# Side-chain recognition between a minibinder and a PIN domain protein

The target was a PIN domain-containing protein from the Patescibacteria group.

Target sequence: MQYALDTNSILYYLRSQKNLSSYFAAIVEGLEFISLSVITKIELFSYPGLELEEDRKIKEFIEDFKINELDDEIVDKTIEIRKKYKLKLPDAVIAATALANNLILITHNKKDFDKVMGLQIIDPLD

Starting binder sequence: SRRRRRRLRRLLRKFFRLFAFLGKLELRREEASGKGGGSESDEALLAVVEELSNEHSLQVIIDEVFDSDSDFEEEEEEEEEEE

Predicted structure:
């Protein structure tokens, strides 16, 4: 079973500290199968004021994960999703990436993603 | 298997270190852009970042993740040999 991780959900879960160990217990068996979208990579490197050392830490982290590159299939699905569901572009790319690669999306944002037909979603804090 | 569990522990530690790092960046961004300082959400984030940045606390959290359904006897008896 392969998963996609939504970066905004990471910060949300950290702010929900009372469930930290149980949240990661829910996904620990899937850690080897987590992959990232290009959006996640962009967001990680886009923090303002990153110093060179901080940039290197992010690079080192993502080298252990597969990045689902943006290909024509994902682009086409992103376009369809944007037309049909009014998702913002980053979220539409994330959803399209998960659909194209048969990934389960780990996200706290069920409201926006639940409407996307065929998208499997898990919120470990549920 | 023991080898897989050790790899999962290493991966989980990498995730937690990244999460602490992202939390620090987020707090820095919020502080620079204004002052929502003192919100309960920011205090929770700071507390988690401090907890994940402390090696003992981090190890306790990692152990709790893996203790959810098995006991731990996984401890290899290591041979000290660090030398």
């Amino acid at each position: 079973m392969q998963y996609a991780l939504d970066t905004n959900s990471i910060l949300y879960y950290l702010r929900s500290q009372k469930n930290l160990s149980s949240y990661f217990a829910a996904i620990v068996e899937g850690l080897e199968f987590i992959s990232l979208s290009v959006i996640t990579k962009i967001e990680l490197f886009s923090y303002p004021g990153l110093e060179l050392e901080e940039d290197r830490k992010i690079k080192e982290f993502i080298e252990d994960f597969k990045i689902n590159e943006l290909d024509d299939e994902i682009v086409d699905k992103t376009i369809e999703i944007r037309k049909k569901y009014k998702l913002k572009l980053p979220d539409a790319v994330i959803a399209a990436t998960a659909l194209a690669n048969n990934l389960i999306l780990i996200t706290h944002n069920k409201k926006d993603f639940d409407k996307v037909m065929g998208l499997q979603i898990i919120d470990p804090l549920d | 298997s023991r080898r897989r569990r050790r790899r999962l522990r290493r991966l989980l530690r990498k995730f937690f270190r990244l999460f602490a790092f992202l939390g620090k960046l987020e707090l820095r961004r919020e502080e620079a852009s204004g002052k929502g300082g003192g919100s309960e959400s920011d205090e929770a984030l700071l507390a988690v970042v401090e907890e994940l940045s402390n090696e003992h606390s981090l190890q306790v959290i990692i152990d709790e993740v893996f203790d959810s359904d098995s006991d731990f006897e996984e401890e290899e008896e290591e041979e000290e040999e660090e030398e």

All structures here were modeled, and every binding outcome is a prediction drawn from those models, not a measurement.

Step 1. Binder Phe19 was mutated to Lys and Val48 to Glu. Phe19 had rested against target Ile10, Leu14 and Phe24, and Val48 against target Leu14. Taken together, the mutations appeared to disfavor predicted binding strongly. The variant could not be placed reliably on the target, plausibly because charges had been introduced against a nonpolar surface. The starting design remained the template.

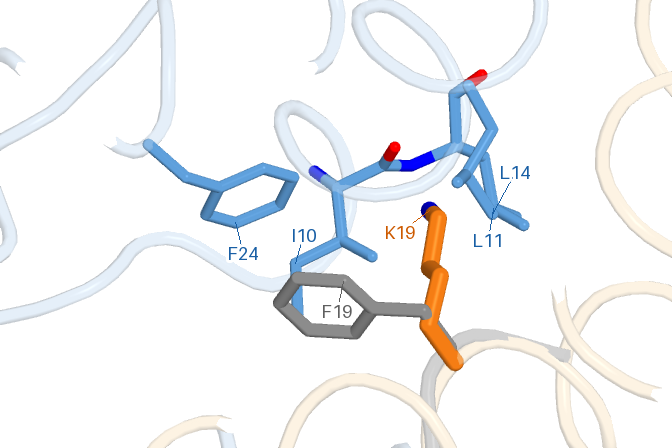
Phe19 to Lys, overlaid on the earlier pose near target Ile10, Leu11, Leu14 and Phe24, with the old side chain gray, the new one orange and target residues blue. Here and below, any dashes link polar atoms that lie close in one sampled model; some don't hold up in repeat predictions, and the text doesn't count them.

Step 2. Binder Glu26 was mutated to Ala and Val48 to Leu. On the target, Glu26 had touched Leu11, formed a salt bridge with Arg15 and hydrogen-bonded to Tyr47, while Val48 had touched Leu14. Once these were introduced, the predicted interaction weakened, and the template was kept. Ala26 retained only the Leu11 contact, and Leu48 added target Leu20. The lost polar bonds may have outweighed the extra packing.

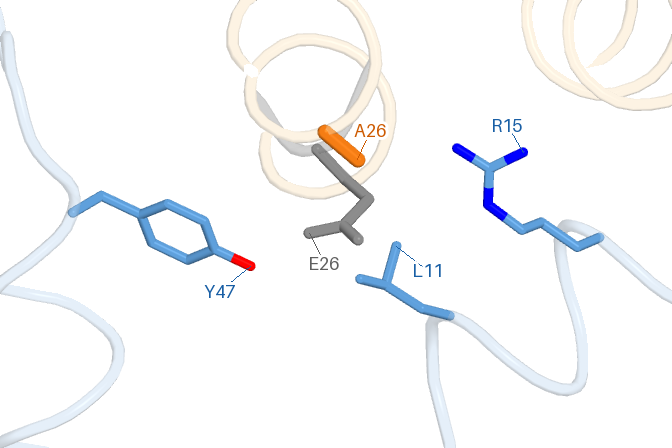
Glu26 to Ala, with target Leu11, Arg15 and Tyr47.

Step 3. Binder Leu12, which lay against target Phe24 and Leu31, was mutated to Tyr, and Val48, beside target Leu14, to Leu. The pair was judged a loss for predicted binding and was dropped. Tyr12 hydrogen-bonded to the backbone of target Phe24 and Val28, but binder Arg4 lost its bond to target Glu29. Leu48, again reaching target Leu20, was common to this setback and the previous one, though never tested alone.

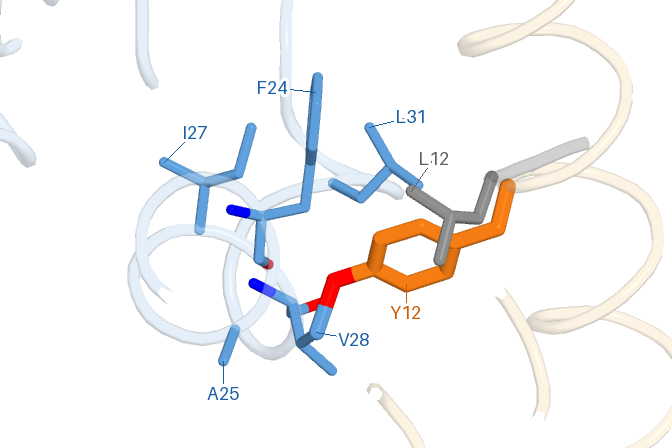
Leu12 to Tyr, with target Phe24, Val28 and Leu31.

Step 4. Binder Leu11 was mutated to Thr and Ser41 to Trp. Leu11 had contacted target Leu31 and Glu32, and Ser41 had hydrogen-bonded to target Arg15. Against the template, the variant roughly tied on predicted affinity and was not adopted. Thr11 kept only Leu31, while Trp41 lay against Arg15, its broad ring perhaps compensating for the missing hydrogen bond.

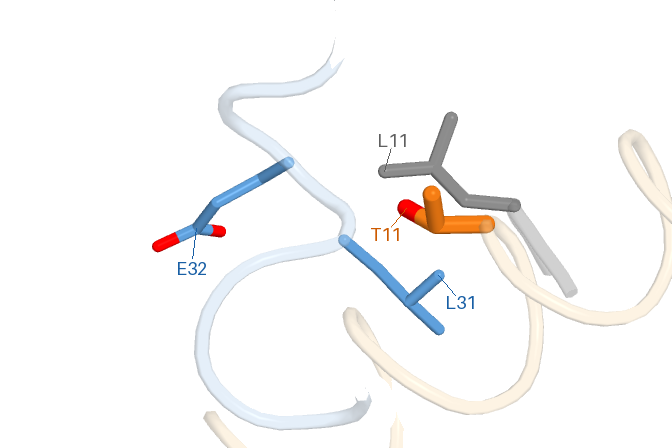
Leu11 to Thr, with target Leu31 and Glu32.

Step 5. Binder Leu18, next to target Phe61, was mutated to Trp, and Leu25, next to target Tyr47 and Leu50, to Phe. Swapping these in left a weaker predicted binder, so the template stood. Trp18 additionally reached target Thr7 and Leu44, and Phe25 reached target Glu54. However, binder Leu22 lost target Leu44 and binder Glu26 lost its bond to target Tyr47, suggesting that the rings displaced their neighbors.

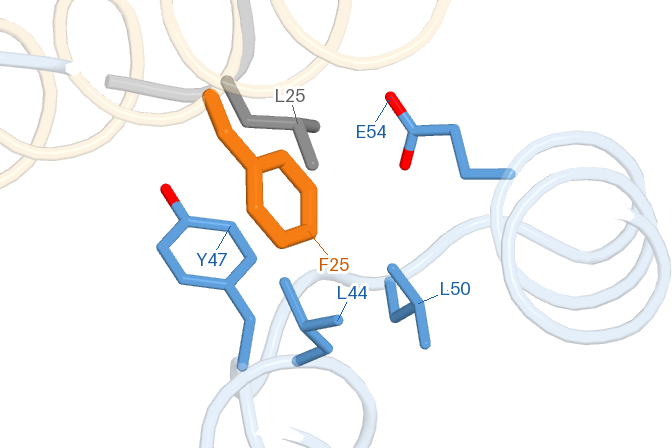
Leu25 to Phe, with target Leu44, Tyr47, Leu50 and Glu54.

Step 6. Binder Lys14 was mutated to Arg and Phe21 to Val. Lys14 had formed a salt bridge with target Asp64, and Phe21 had leaned on target Glu54, Lys57 and Ile58. Together, the mutations appeared to favor predicted binding strongly, and the variant became the template. Arg14 bridged both Glu60 and Asp64 of the target and touched Phe61, while Val21 kept its predecessor's partners. Binder Arg10 also paired with Asp64. Arginine's broad charged group probably suited this acidic patch, and valine may have let the helix sit more comfortably, but their contributions were not separated.

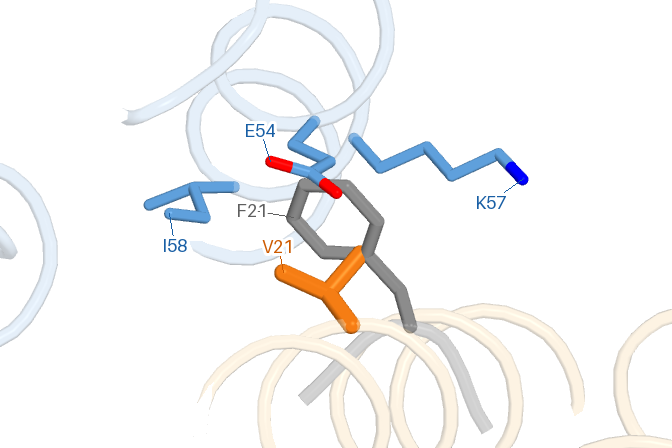
Phe21 to Val, with target Glu54, Lys57 and Ile58.

Step 7. Binder Leu22, in contact with target Ile10, Leu44 and Tyr47, was mutated to Met, and Glu43, which had no lasting target contact, to Lys. Once both were introduced, the predicted interaction persisted essentially unaltered, as did the template. Met22 kept Ile10 and Leu44, and Lys43 found no steady partner. A similarly nonpolar replacement and a charge reversal outside the contact surface seemed to matter little.

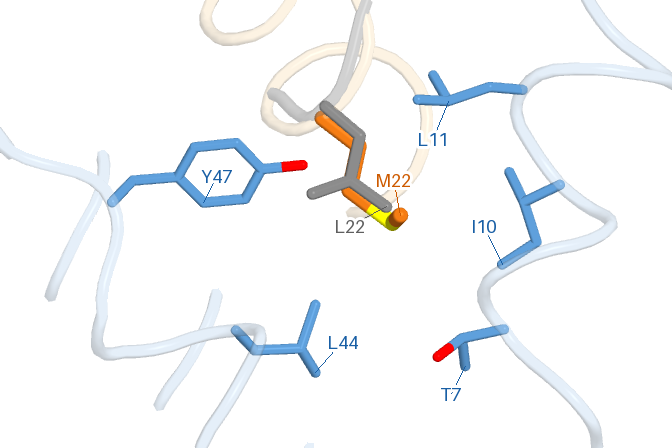
Leu22 to Met, with target Ile10, Leu44 and Tyr47.

Step 8. Binder Ala44 was mutated to Arg and Asp69 to Leu. Ala44 had only grazed target Arg15, and Asp69 had made no persistent contact. The pair proved a gain for predicted binding and entered the template. Arg44 hydrogen-bonded to the backbone of target Arg15 and lay along Gln17, while Leu69 met target Val28. Both gave a previously idle position a partner, so either could have supplied the benefit.

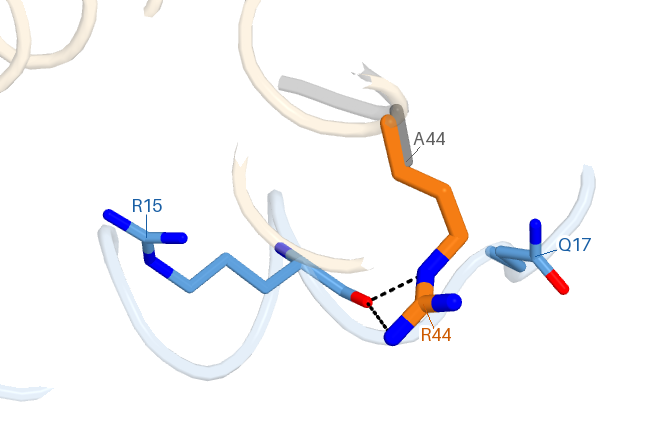
Ala44 to Arg, with target Arg15 and Gln17.

Step 9. Binder Leu11 and Phe19 were each mutated to Met. On the target, Leu11 had touched Leu31, Glu32, Asp64 and Phe65, and Phe19 had touched Ile10, Tyr13, Leu14 and Phe24. Against the template, the variant won on predicted affinity and replaced it. Both methionines kept the same partners, so their contacts alone did not explain the gain. Their flexibility may have eased the fit nearby, where binder Leu12 gained target Val28 and binder Phe15 gained target Phe24.

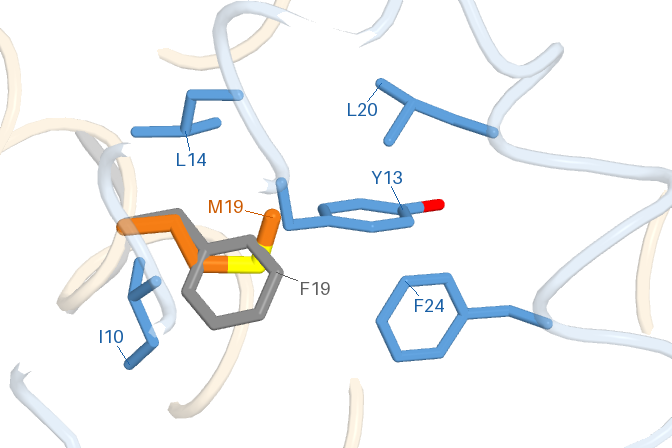
Phe19 to Met, with target Ile10, Tyr13, Leu14 and Phe24.

Step 10. Binder Ser41 was mutated to Leu and Val48 to Arg. Ser41 had been hydrogen-bonded to target Arg15, and Val48 had just brushed target Leu14 and Leu20. Swapping these in left a much weaker predicted binder, which was discarded. Leu41 touched target Leu14 instead of Arg15, and Arg48 had no stable partner. Losing Arg15 altogether may have mattered, since Trp41 had preserved that contact in step 4 without a hydrogen bond.

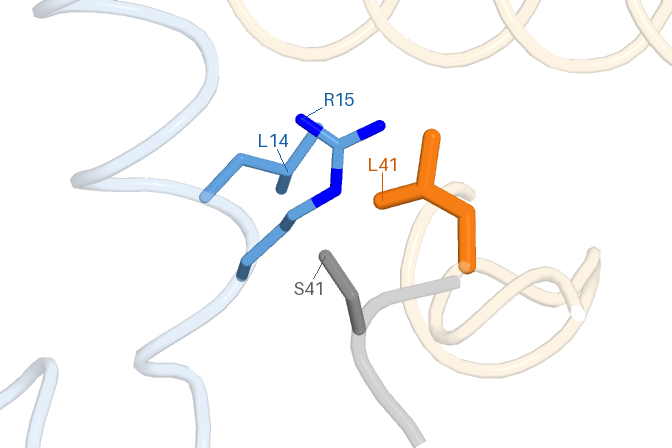
Ser41 to Leu, with the old binder overlaid on the new pose near target Leu14 and Arg15.

Step 11. Binder Arg28 was mutated to Tyr and Asp42 to Trp. Arg28 had formed salt bridges with target Glu51 and Glu54, and Asp42 with target Arg15. Taken together, the mutations appeared to disfavor predicted binding severely and were not retained. No dependable arrangement of the complex emerged, probably because neutral rings could not replace the charge pairing at these separate sites.

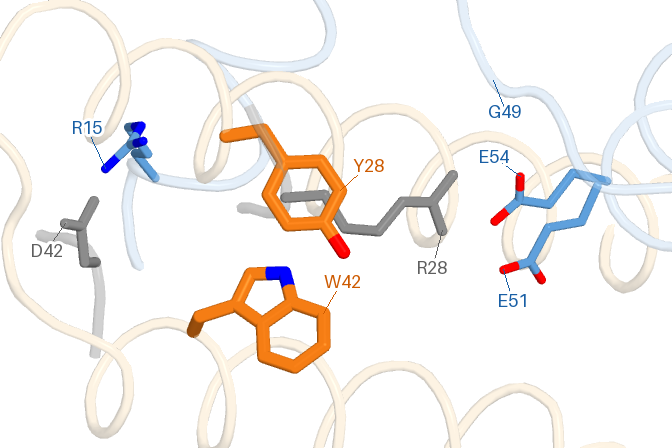
Arg28 to Tyr and Asp42 to Trp, overlaid on the earlier pose near target Arg15, Glu51 and Glu54.

Step 12. Binder Leu22, against target Ile10, Leu44 and Tyr47, was mutated to Met, and Val48, at the fringe of target Leu14 and Leu20, to Arg. With both introduced, the predicted interaction stayed about the same, and the template was kept. Met22 exchanged Tyr47 for target Leu11. Arg48 lay along Leu14 and Leu20 and hydrogen-bonded to the backbone of target Ser16 and Lys18. Arginine could thus be accommodated here, which pointed toward Leu41, or its combination with Arg48, as the problem in step 10.

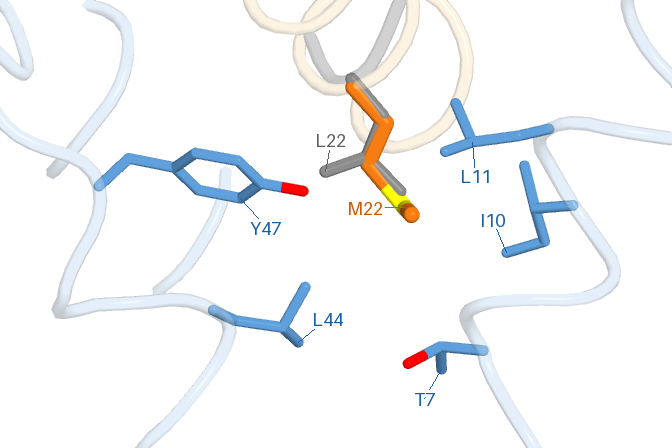
Leu22 to Met, with target Ile10, Leu11, Leu44 and Tyr47.

Step 13. Binder Leu22 was mutated to Phe and Arg44 to Met. Leu22 had contacted target Ile10, Leu44 and Tyr47, while Arg44 had touched target Gln17 and bonded to the Arg15 backbone. The pair amounted to a loss for predicted binding and was set aside. Phe22 kept the same partners, and Met44 kept only Gln17. The missing hydrogen bond was a plausible cause, although a poorly fitting ring could not be excluded.

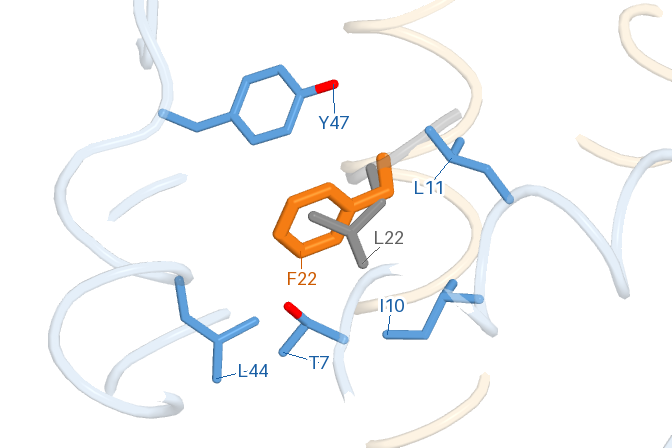
Leu22 to Phe, with target Ile10, Leu44 and Tyr47.

Step 14. Binder Phe15 was mutated to Trp and Val21 to His. Phe15 had nestled among target Leu5, Ile10, Phe24, Leu31 and Phe61, and Val21 had met target Glu54, Lys57 and Ile58. Against the template, the variant lost heavily on predicted affinity and was dropped. Trp15 added target Ile27, Phe65 and a bond to the Ile10 backbone, whereas His21 touched only target Glu53 and Lys57. Binder Arg4 also lost target Glu29. The bulkier residues may have shifted the helix out of its seat.

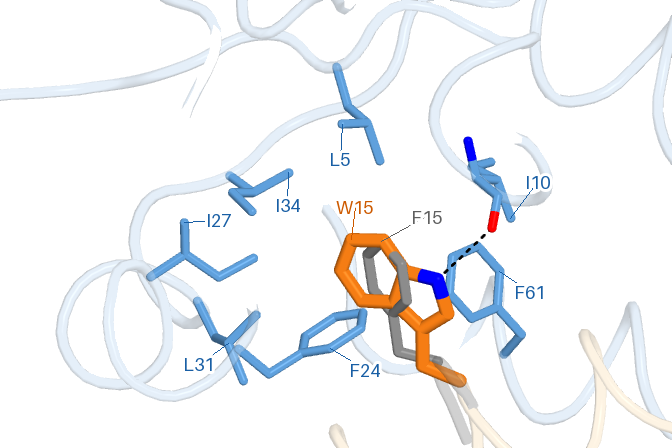
Phe15 to Trp, with target Leu5, Ile10, Phe24, Ile27, Leu31 and Phe61.

Step 15. Binder Leu25, beside target Tyr47 and Leu50, was mutated to Phe, and Phe66, beside target Val28, to Trp. Swapping these in gave a weaker predicted binder, and the template stood. Phe25 again reached target Glu54, but Trp66 held no steady contact, and binder Arg4 and Leu8 lost target Glu29. As in step 5, larger rings seemed to cost contacts elsewhere.

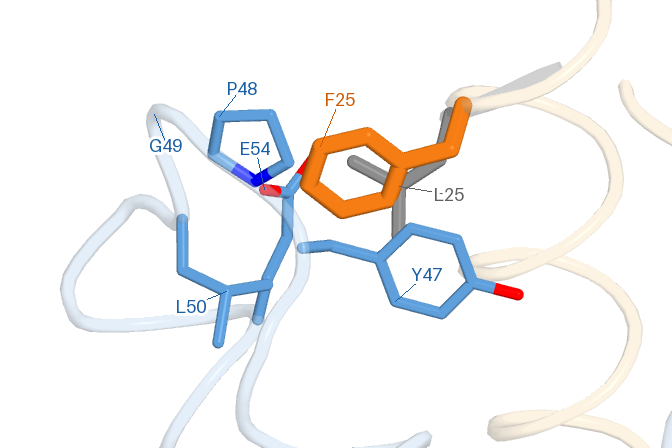
Leu25 to Phe, with target Tyr47, Leu50 and Glu54.

Step 16. Binder Leu18 was mutated to Ile and Val48 to Thr. Leu18 had rested on target Ile58 and Phe61, and Val48 had skimmed target Leu14 and Leu20. Together, the mutations appeared to disfavor predicted binding and were not kept. Ile18 retained both partners and Thr48 touched Leu14, so the contacts offered little explanation. Both residues branch close to the backbone, and Thr48 also brought a hydroxyl to a nonpolar surface, possibly at a cost.

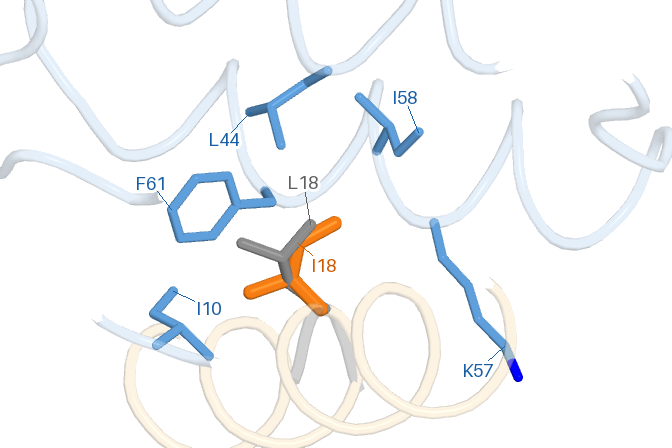
Leu18 to Ile, with target Ile58 and Phe61.

Step 17. Binder Arg14 was mutated to Thr and Met19 to Trp. On the target, Arg14 had bridged Glu63 and Asp64 and bonded to the Glu60 backbone, while Met19 had touched Ile10, Tyr13, Leu14 and Phe24. Once these were introduced, the predicted interaction weakened, and the template stayed. Thr14 hydrogen-bonded to Asp64 but could form no salt bridges, and Trp19 gained no new partner. Lost charge pairing, added bulk or both were likely responsible.

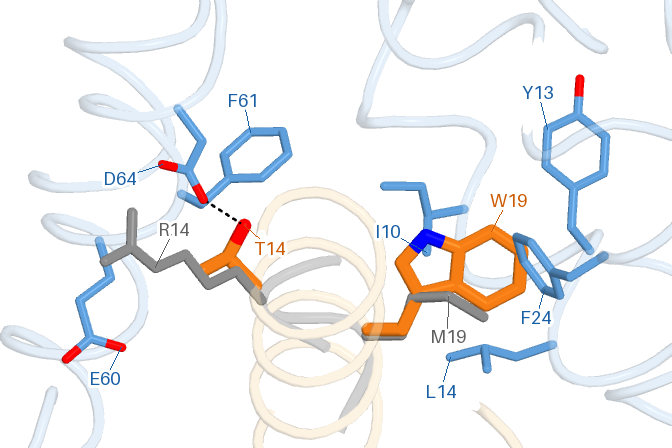
Met19 to Trp and Arg14 to Thr, with target Ile10, Tyr13, Leu14, Phe24, Glu60 and Asp64.

The best design was the template from step 9, confidently modeled and predicted to bind far better than the start. It carried Leu11 to Met, Lys14 to Arg, Phe19 to Met, Phe21 to Val, Ala44 to Arg and Asp69 to Leu.

Final binder sequence: SRRRRRRLRRMLRRFFRLMAVLGKLELRREEASGKGGGSESDERLLAVVEELSNEHSLQVIIDEVFDSLSDFEEEEEEEEEEE

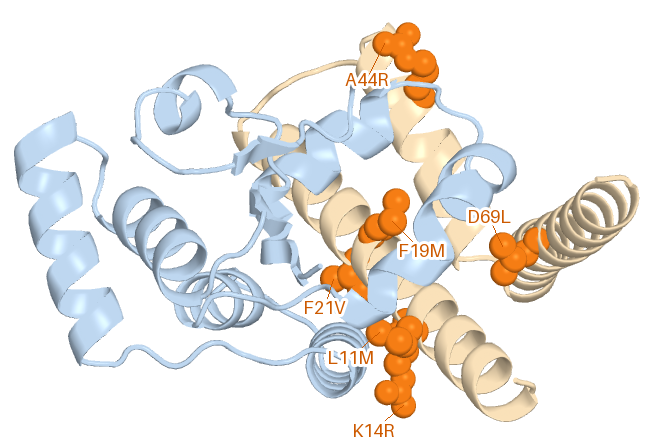
The whole final complex, with the target pale blue, the binder pale orange and side chains that differ from the start as orange spheres.

Since mutations always came in pairs, preferences at single positions remained inferences. The predictions favored a nonpolar face of moderate size on the binder's first helix. Met11, Leu12, Phe15 and Met19 covered the target surface around Ile10, Leu14, Phe24 and Leu31, while Leu18, Val21, Leu22 and Leu25 continued across target Phe61, Ile58, Leu44 and Tyr47. Methionine was also tolerated at binder position 22, and binder Val65 and Phe66 covered target Val28.

Around that face, the predictions favored complementary polar groups. Binder Arg14 met target Glu63 and Asp64, Arg28 met target Glu51 and Glu54, and Arg4 met target Glu29 and Glu32. Target Arg15 was held by acidic binder residues at 26, 30 and 42, and by hydrogen bonds from Ser41 and Arg44.

The predictions disfavored variants that removed these salt bridges, put a charge at binder position 19, or placed larger rings at 12, 15, 18, 19, 21, 22, 25 or 66. A longer reach was often no advantage: the favored side chains kept the nonpolar face snug and the surrounding charges paired.